# Interface mutations in a nanobody designed against a glutathione S-transferase

The nanobody covered a patch of helix, strand and loop on an alphaproteobacterial glutathione S-transferase, where hydrophobic side chains lay beside charged ones. All structures and binding effects described here were computed, not measured.

Target sequence: MIYKVLTADQLAEVERGGLMQAPVDIADGYVHFSTSKQVQETLSTWFWDQTGCVLVSVSSNDFGPDLKWEVSRGGDFFPHVYAEVREYHISSIWPLDEFDADGSPLAPEFVLRQPEPTSKPERKA

Starting nanobody sequence: DVQLQESGGGLVQAGGSLRLSCAASGSVSSLASMGWWRQAPGKEREFVARIYNTGFIYLADSVKGRFTISIDSAENTLALQMNRLKPEDTAVYYCFATRGQEYWGQGTQVTVSS

Modelled complex:
């Protein structure tokens, strides 16, 4: 499974049959996702003090060659989807209603325990 | 490999109530969500409500406070309770389900007379 944070407005667009995308996805030309091991850093970096967000999961297997593992912040591989992502790709949704002391939304405990996809490349030291 | 069968459509007076049901059969394990769309004559289809396998519910603004979506896990049956119906709720209501792709029912007619 790979994960994406959506604002309330982004979720509304997806539920009405639109595309799953954030402004950064439009700018970069692919849909940004995080693994279970990357998601809390994503929340802390980009989503602090934001209420009404949800975390969605999609299967990394649903995209075939359109899923690419590309090096990004911190030198790790992040999953990037070069395809439209729609509501029927969503496997699960969690509201992000709990926050740490710095105002970052907390990822659900269930999500944090999940393994990363086996397709993720190994990082070279 | 997922079949959806709607029931419960009909004619009802404005202010009335109606309960739609959708029975799912076939390969129903691991469905991610089930829900309802509707289409009025001459209009594009419109999202109504969805329930996810986590219990998360999303309702269109036009039906909040009037419609309730639920699932009977023992029967694999989705229900839409529609209260305080208005003439603008008149449409064909389609059950749908998702698991990496969409599955659709045949639709059931709901007609709300003034």
């Amino acid at each position: 499974m790979i994960y994406k944070v959506l604002t309330a407005d982004q979720l509304a667009e997806v539920e009405r049959g639109g595309l799953m995308q954030a402004p950064v996805d439009i700018a970069d030309g692919y849909v940004h996702f995080s693994t279970s091991k990357q998601v809390q850093e994503t929340l802390s970096t980009w989503f602090w003090d934001q209420t009404g967000c949800v975390l969605v999961s999609v299967s990394s297997n649903d995209f075939g060659p359109d899923l690419k593992w590309e090096v990004s912040r911190g030198g790790d591989f992040f999953p990037h989807v070069y395809a439209e992502v729609r509501e029927y790709h969503i496997s699960s949704i969690w509201p992000l209603d709990e926050f740490d002391a710095d105002g970052s939304p907390l990822a659900p405990e269930f999500v944090l325990r999940q393994p990363e996809p086996t397709s993720k490349p190994e990082r070279k030291a | 490999d997922v079949q959806l069968q709607e029931s419960g459509g009909g004619l009802v007076q404005a202010g009335g109530s109606l309960r739609l049901s959708c029975a799912a059969s076939g390969s129903v394990s691991s469905l991610a969500s089930m829900g309802w769309w509707r289409q009025a004559p001459g209009k594009e289809r419109e999202f109504v409500a969805r329930i996810y396998n986590t219990g998360f519910i999303y309702l269109a603004d036009s039906v909040k406070g009037r419609f309730t979506i639920s699932i009977d896990s023992a029967e694999n049956t989705l229900a839409l309770q529609m209260n305080r119906l208005k003439p603008e709720d008149t449409a064909v209501y389609y059950c749908f389900a998702t698991r990496g792709q969409e599955y659709w029912g045949q639709g059931t007619q709901v007609t709300v007379s003034s």

Residues are numbered sequentially along each chain, not by an antibody scheme. Initially, CDR2 lay against the target's Leu11–Glu15 helix and the strand around Ile93, while CDR3 met the target's Tyr88. Each mutant was compared with its parent, the best design up to that point.

## 1. N53Y

N53Y likely left complex formation about unaffected, and the parent was kept. In CDR2, Asn53 had hydrogen-bonded to the target's Ser92 and Ser91 backbone, whereas tyrosine made no persistent contact. The binder's Thr54 also lost its bond to the target's Ile93 backbone, suggesting that these bonds were dispensable.

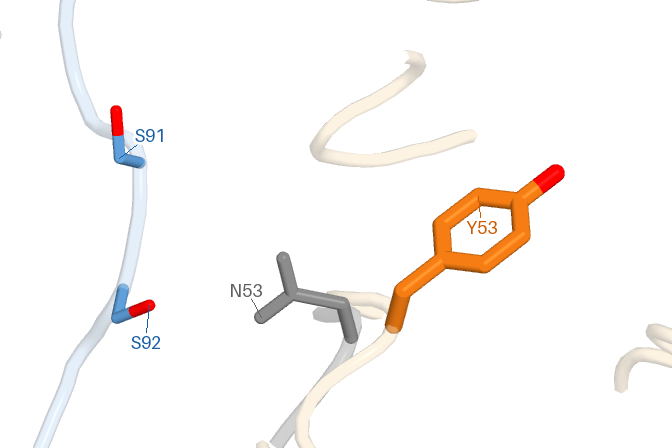
N53Y near target Ser91 and Ser92, with the old side chain gray, the new one orange and target residues blue. Throughout, dashed lines are the polar contacts of just the one model drawn; the discussion ignores those that don't recur across predictions.

## 2. R50G

In the R50G mutant, the predicted interaction was greatly weakened. Arg50 of CDR2 had rested against the target's Glu15 and Glu87, forming a salt bridge with Glu15. Glycine gave no reliable pose, probably because it offered these acidic residues neither charge nor packing surface.

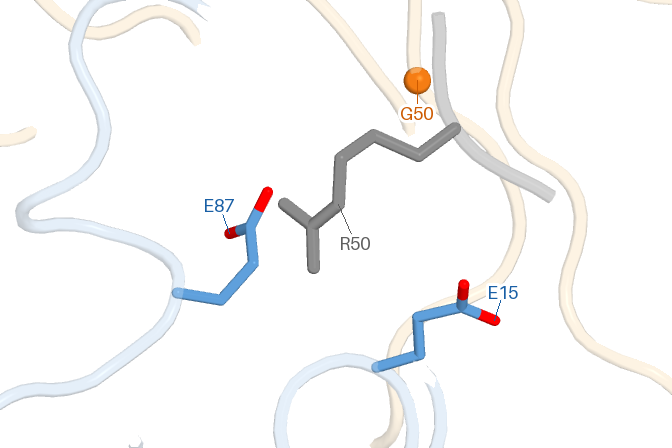
R50G with target Glu15 and Glu87.

## 3. R99L

The predicted verdict on R99L was sharply reduced binding. Arg99 of CDR3 had only grazed the target's Tyr88, yet the leucine mutant could not be placed with confidence. So marginal a contact did not explain the loss.

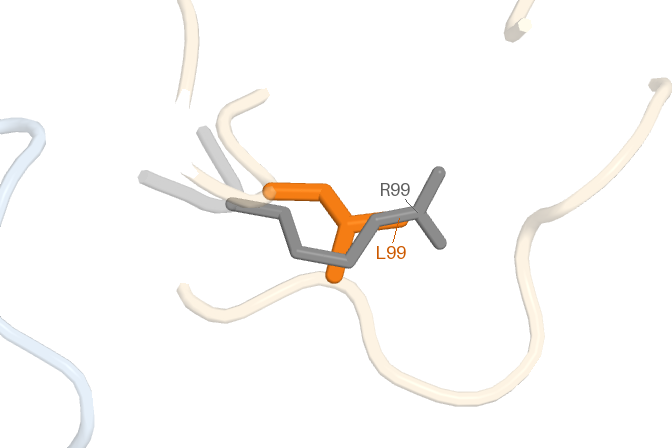
R99L overlaid on the parent's pose, with no target residue near enough to draw.

## 4. F56L

Against F56L, the parent was predicted to be by far the better binder. Phe56 of CDR2 had nestled among the target's Leu11, Val54, Ile93 and Pro95. Leucine yielded no dependable pose, suggesting that this hydrophobic patch needed the broader aromatic ring.

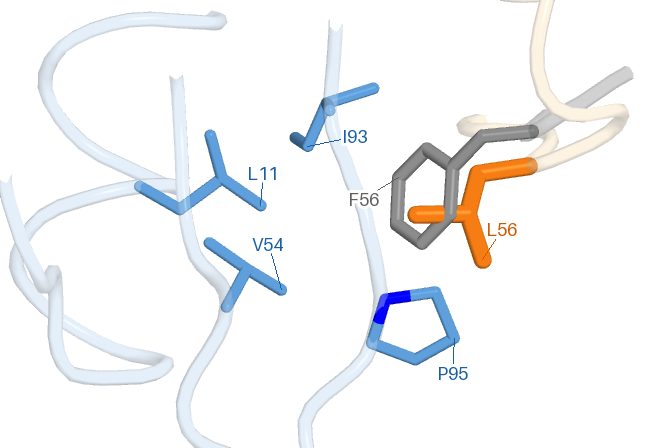
F56L with target Leu11, Val54, Ile93 and Pro95.

## 5. N53E

N53E likely disfavored complex formation strongly. Glutamate replaced the amide that had bonded to the target's Ser91 and Ser92, and the binding mode became uncertain. Since tyrosine had shed those bonds harmlessly, the added negative charge was a more plausible cause.

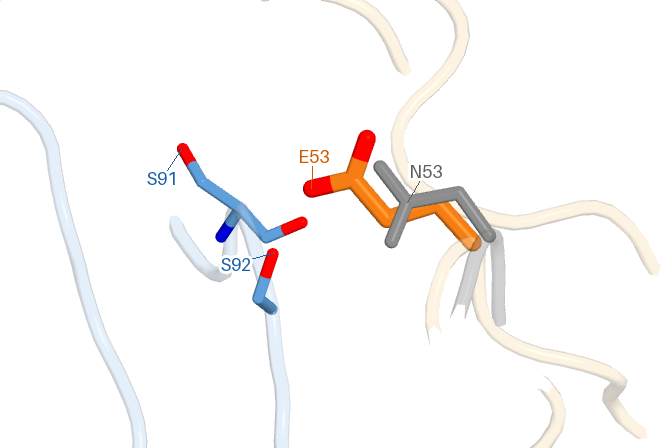
N53E overlaid on the parent's pose beside target Ser91 and Ser92.

## 6. T54L

In the T54L mutant, the modelled interaction was much weaker, with no trustworthy pose. Leucine's side chain could not reproduce Thr54's hydrogen bond to the target's Ile93 backbone. N53Y had lost that bond without penalty, however, so placing nonpolar bulk against the polar strand edge may have mattered more.

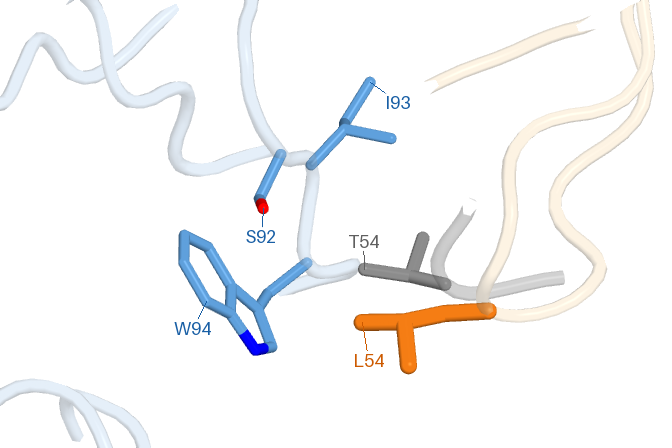
T54L with target Ser92, Ile93 and Trp94.

## 7. N53T

The computed verdict on N53T was greatly reduced binding. Threonine was polar, like the asparagine that had bonded to the target's Ser91 and Ser92, but no convincing complex emerged. The contacts did not explain this, although branching next to the backbone might have strained CDR2.

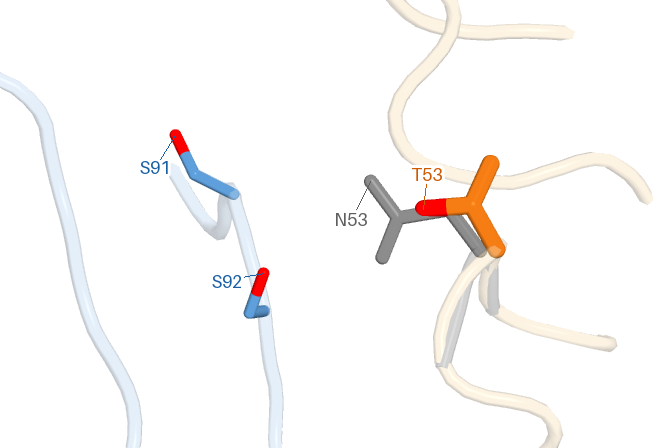
N53T overlaid on the parent's pose beside target Ser91 and Ser92.

## 8. T54N

With T54N, the parent was predicted to be far outperformed, and the mutant replaced it. Asparagine kept the hydrogen bond to the target's Ile93 backbone, while the binder's Asn53 released the target's Ser91 backbone and Phe56 left the target's Val54. These changes did not account for the gain, though the amide may have suited the strand edge better than a hydroxyl.

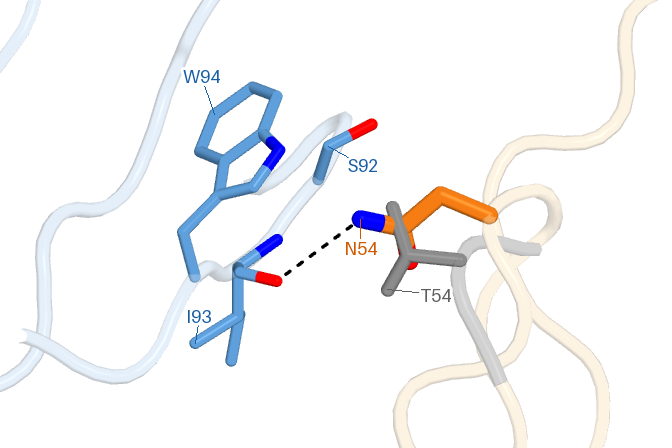
T54N with target Ser92, Ile93 and Trp94.

## 9. A32V

A32V likely disfavored complex formation to a large degree. Ala32 of CDR1 had sat against the target's Ser91, and valine left the pose unresolved. The space there may have been too tight for anything much larger than a methyl group.

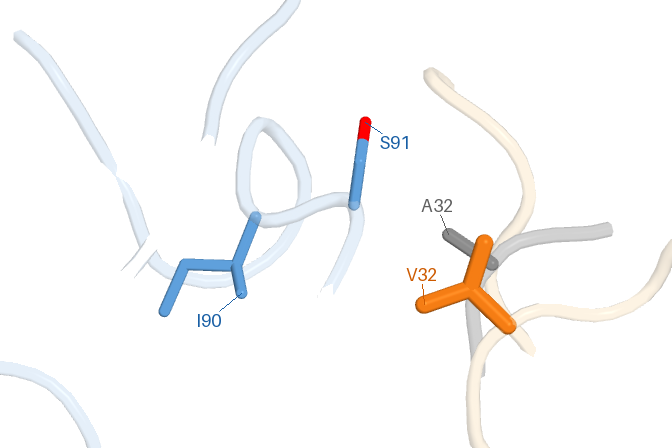
A32V with target Ile90 and Ser91.

## 10. G100R

In the G100R mutant, the predicted interaction was roughly preserved, and the parent stayed. Gly100 of CDR3 had formed a backbone-to-backbone hydrogen bond with the target's Tyr88. Arginine instead lay against the target's Asp62 in a salt bridge, and the gain and loss may have cancelled.

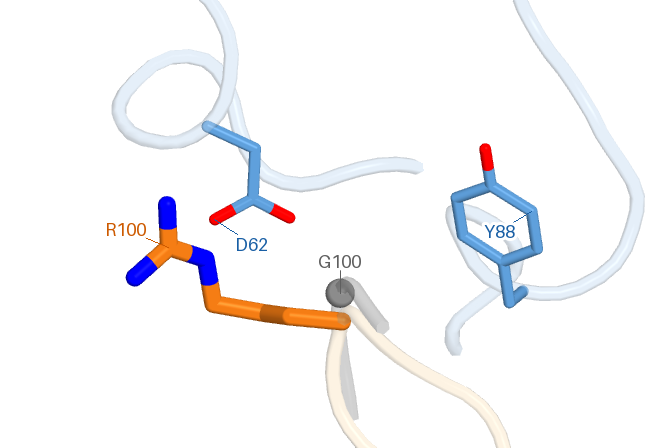
G100R with target Asp62 and Tyr88.

## 11. A32P and Q101D

The predicted verdict on A32P with Q101D was much poorer binding. Proline still touched the target's Ser91, and aspartate in CDR3 skimmed the target's Tyr88 as glutamine had, but the pose shifted. A stiffened CDR1 or the added negative charge could have been responsible; the mutations were not tested separately.

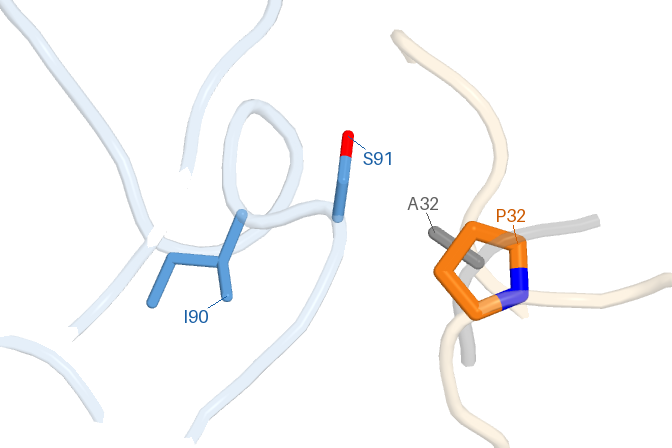
A32P with target Ile90 and Ser91.

## 12. T98S and Q101R

With T98S and Q101R in CDR3, the parent was predicted to be roughly matched, and it was retained. Serine kept threonine's packing against the target's Tyr88, which arginine, like glutamine, hardly reached. The binder's Arg50 lost its packing against the target's Glu15, at no evident net cost.

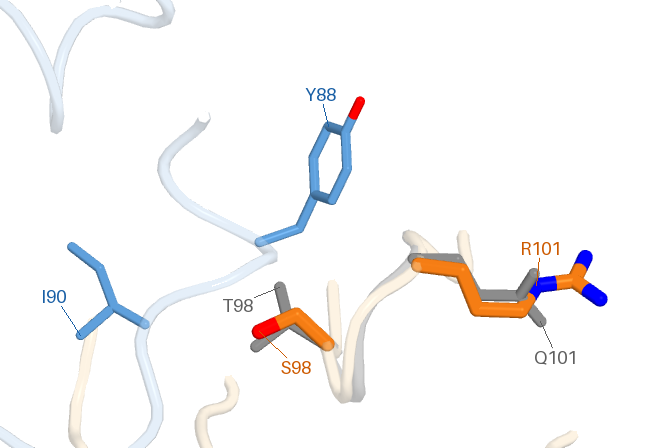
T98S and Q101R with target Tyr88 and Ile90.

## 13. G100Y

G100Y likely disfavored complex formation severely. Where glycine had bonded to the target's Tyr88 backbone, tyrosine gave no credible pose. Arginine had been tolerated, so the problem was perhaps less size than a rigid ring unable to pair with the target's Asp62.

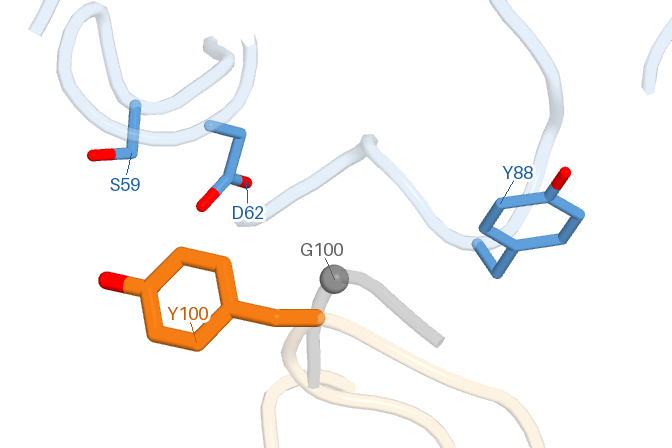
G100Y overlaid on the parent's pose near target Ser59, Asp62 and Tyr88.

## 14. T98A

In the T98A mutant, the predicted interaction was strengthened, making it the new parent. Alanine still packed against the target's Tyr88. The binder's Asn54 gained contact with the target's Ser92, Glu102 was no longer close to the like-charged target Glu87, and Arg50 lost packing against the target's Glu15. The smaller side chain may have let the loops settle with less repulsion.

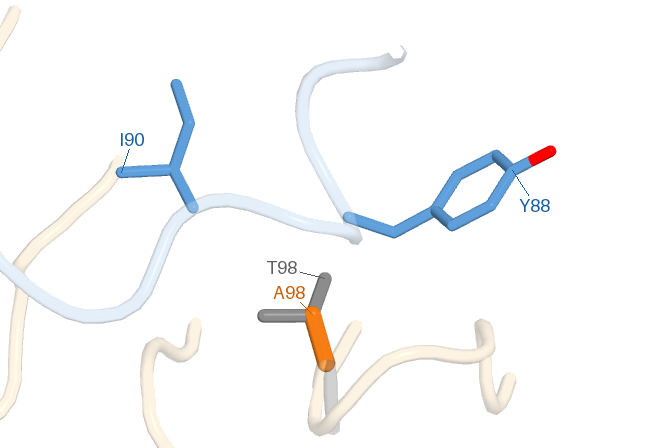
T98A with target Tyr88 and Ile90.

## 15. Y52R and N54D

The computed verdict on Y52R with N54D was far weaker binding, without a reliable pose. In CDR2, Tyr52 had hydrogen-bonded to the target's Glu15 and packed against it, Ile90 and Ile93, while Asn54 had engaged the target's Ser92 and Ile93 backbone. Losing the ring or the amide's hydrogen-bond donor could each have been costly.

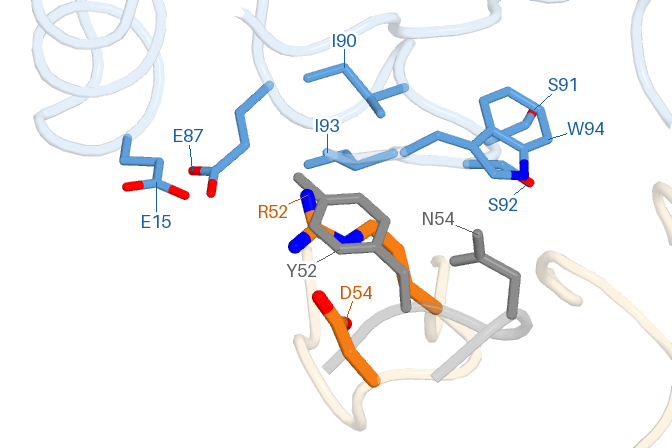
Y52R and N54D with target Glu15, Glu87 and Ile90 through Trp94.

## 16. Y52R

Against Y52R alone, the parent was predicted to be much the better binder. The pose was again uncertain, so this mutation sufficed for a large loss, leaving the effect of N54D unknown. Arginine could in principle pair with the target's Glu15, but probably could not replace the ring against its Ile90 and Ile93.

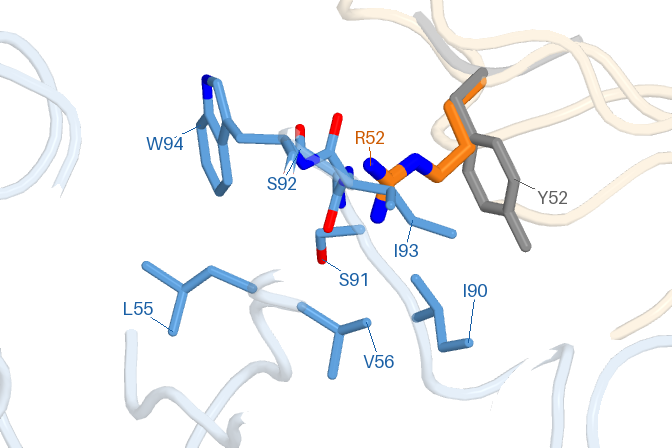
Y52R overlaid on the parent's pose near target Leu55, Val56 and Ile90 through Trp94.

## 17. G100R and E102R

G100R with E102R likely favored complex formation, and both were kept. Arg100 formed a salt bridge with the target's Asp62, this time retaining the backbone bond to its Tyr88. Arg102 of CDR3 packed against Tyr88 as glutamate had and added a salt bridge with the target's Glu87, despite lying near the target's Arg86. G100R alone had been neutral in an earlier parent, but E102R was never isolated, so neither could take sole credit.

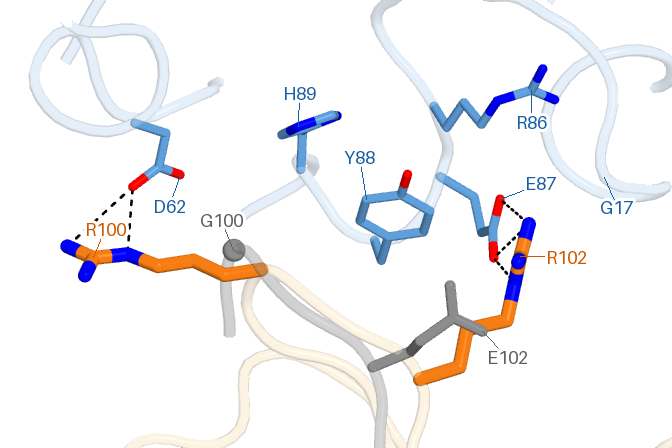
G100R and E102R with target Gly17, Asp62 and Arg86 through His89.

## The resulting design and what the target favored

The best design combined T54N, T98A, G100R and E102R. It had a confidently modelled interface and was predicted to bind far better than the starting nanobody.

Final nanobody sequence: DVQLQESGGGLVQAGGSLRLSCAASGSVSSLASMGWWRQAPGKEREFVARIYNNGFIYLADSVKGRFTISIDSAENTLALQMNRLKPEDTAVYYCFAARRQRYWGQGTQVTVSS

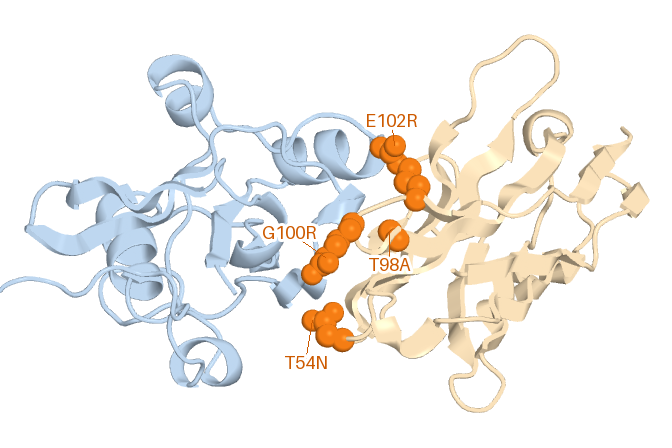
The final complex, with the target pale blue, the binder pale orange and side chains that differ from the start as orange spheres.

The predictions favored aromatic binder residues on the target's hydrophobic surface: Tyr52 against Ile90 and Ile93, and Phe56 against Leu11, Ile93 and Pro95. The binder's Trp37, Phe47 and Tyr58 also packed on the helix but were never varied. Asparagine at binder position 54 suited the target's Ile93 backbone, and alanine suited positions 32 and 98.

The target's acidic residues favored arginine. In the final model, the binder's Arg50 paired with Glu15 and Glu87, Arg99 and Arg100 with Asp62, and Arg102 with Glu87. The predictions argued against removing the binder's Arg50 or Arg99, giving up the rings at 52 or 56, and introducing valine at 32, glutamate or threonine at 53, leucine at 54 or tyrosine at 100.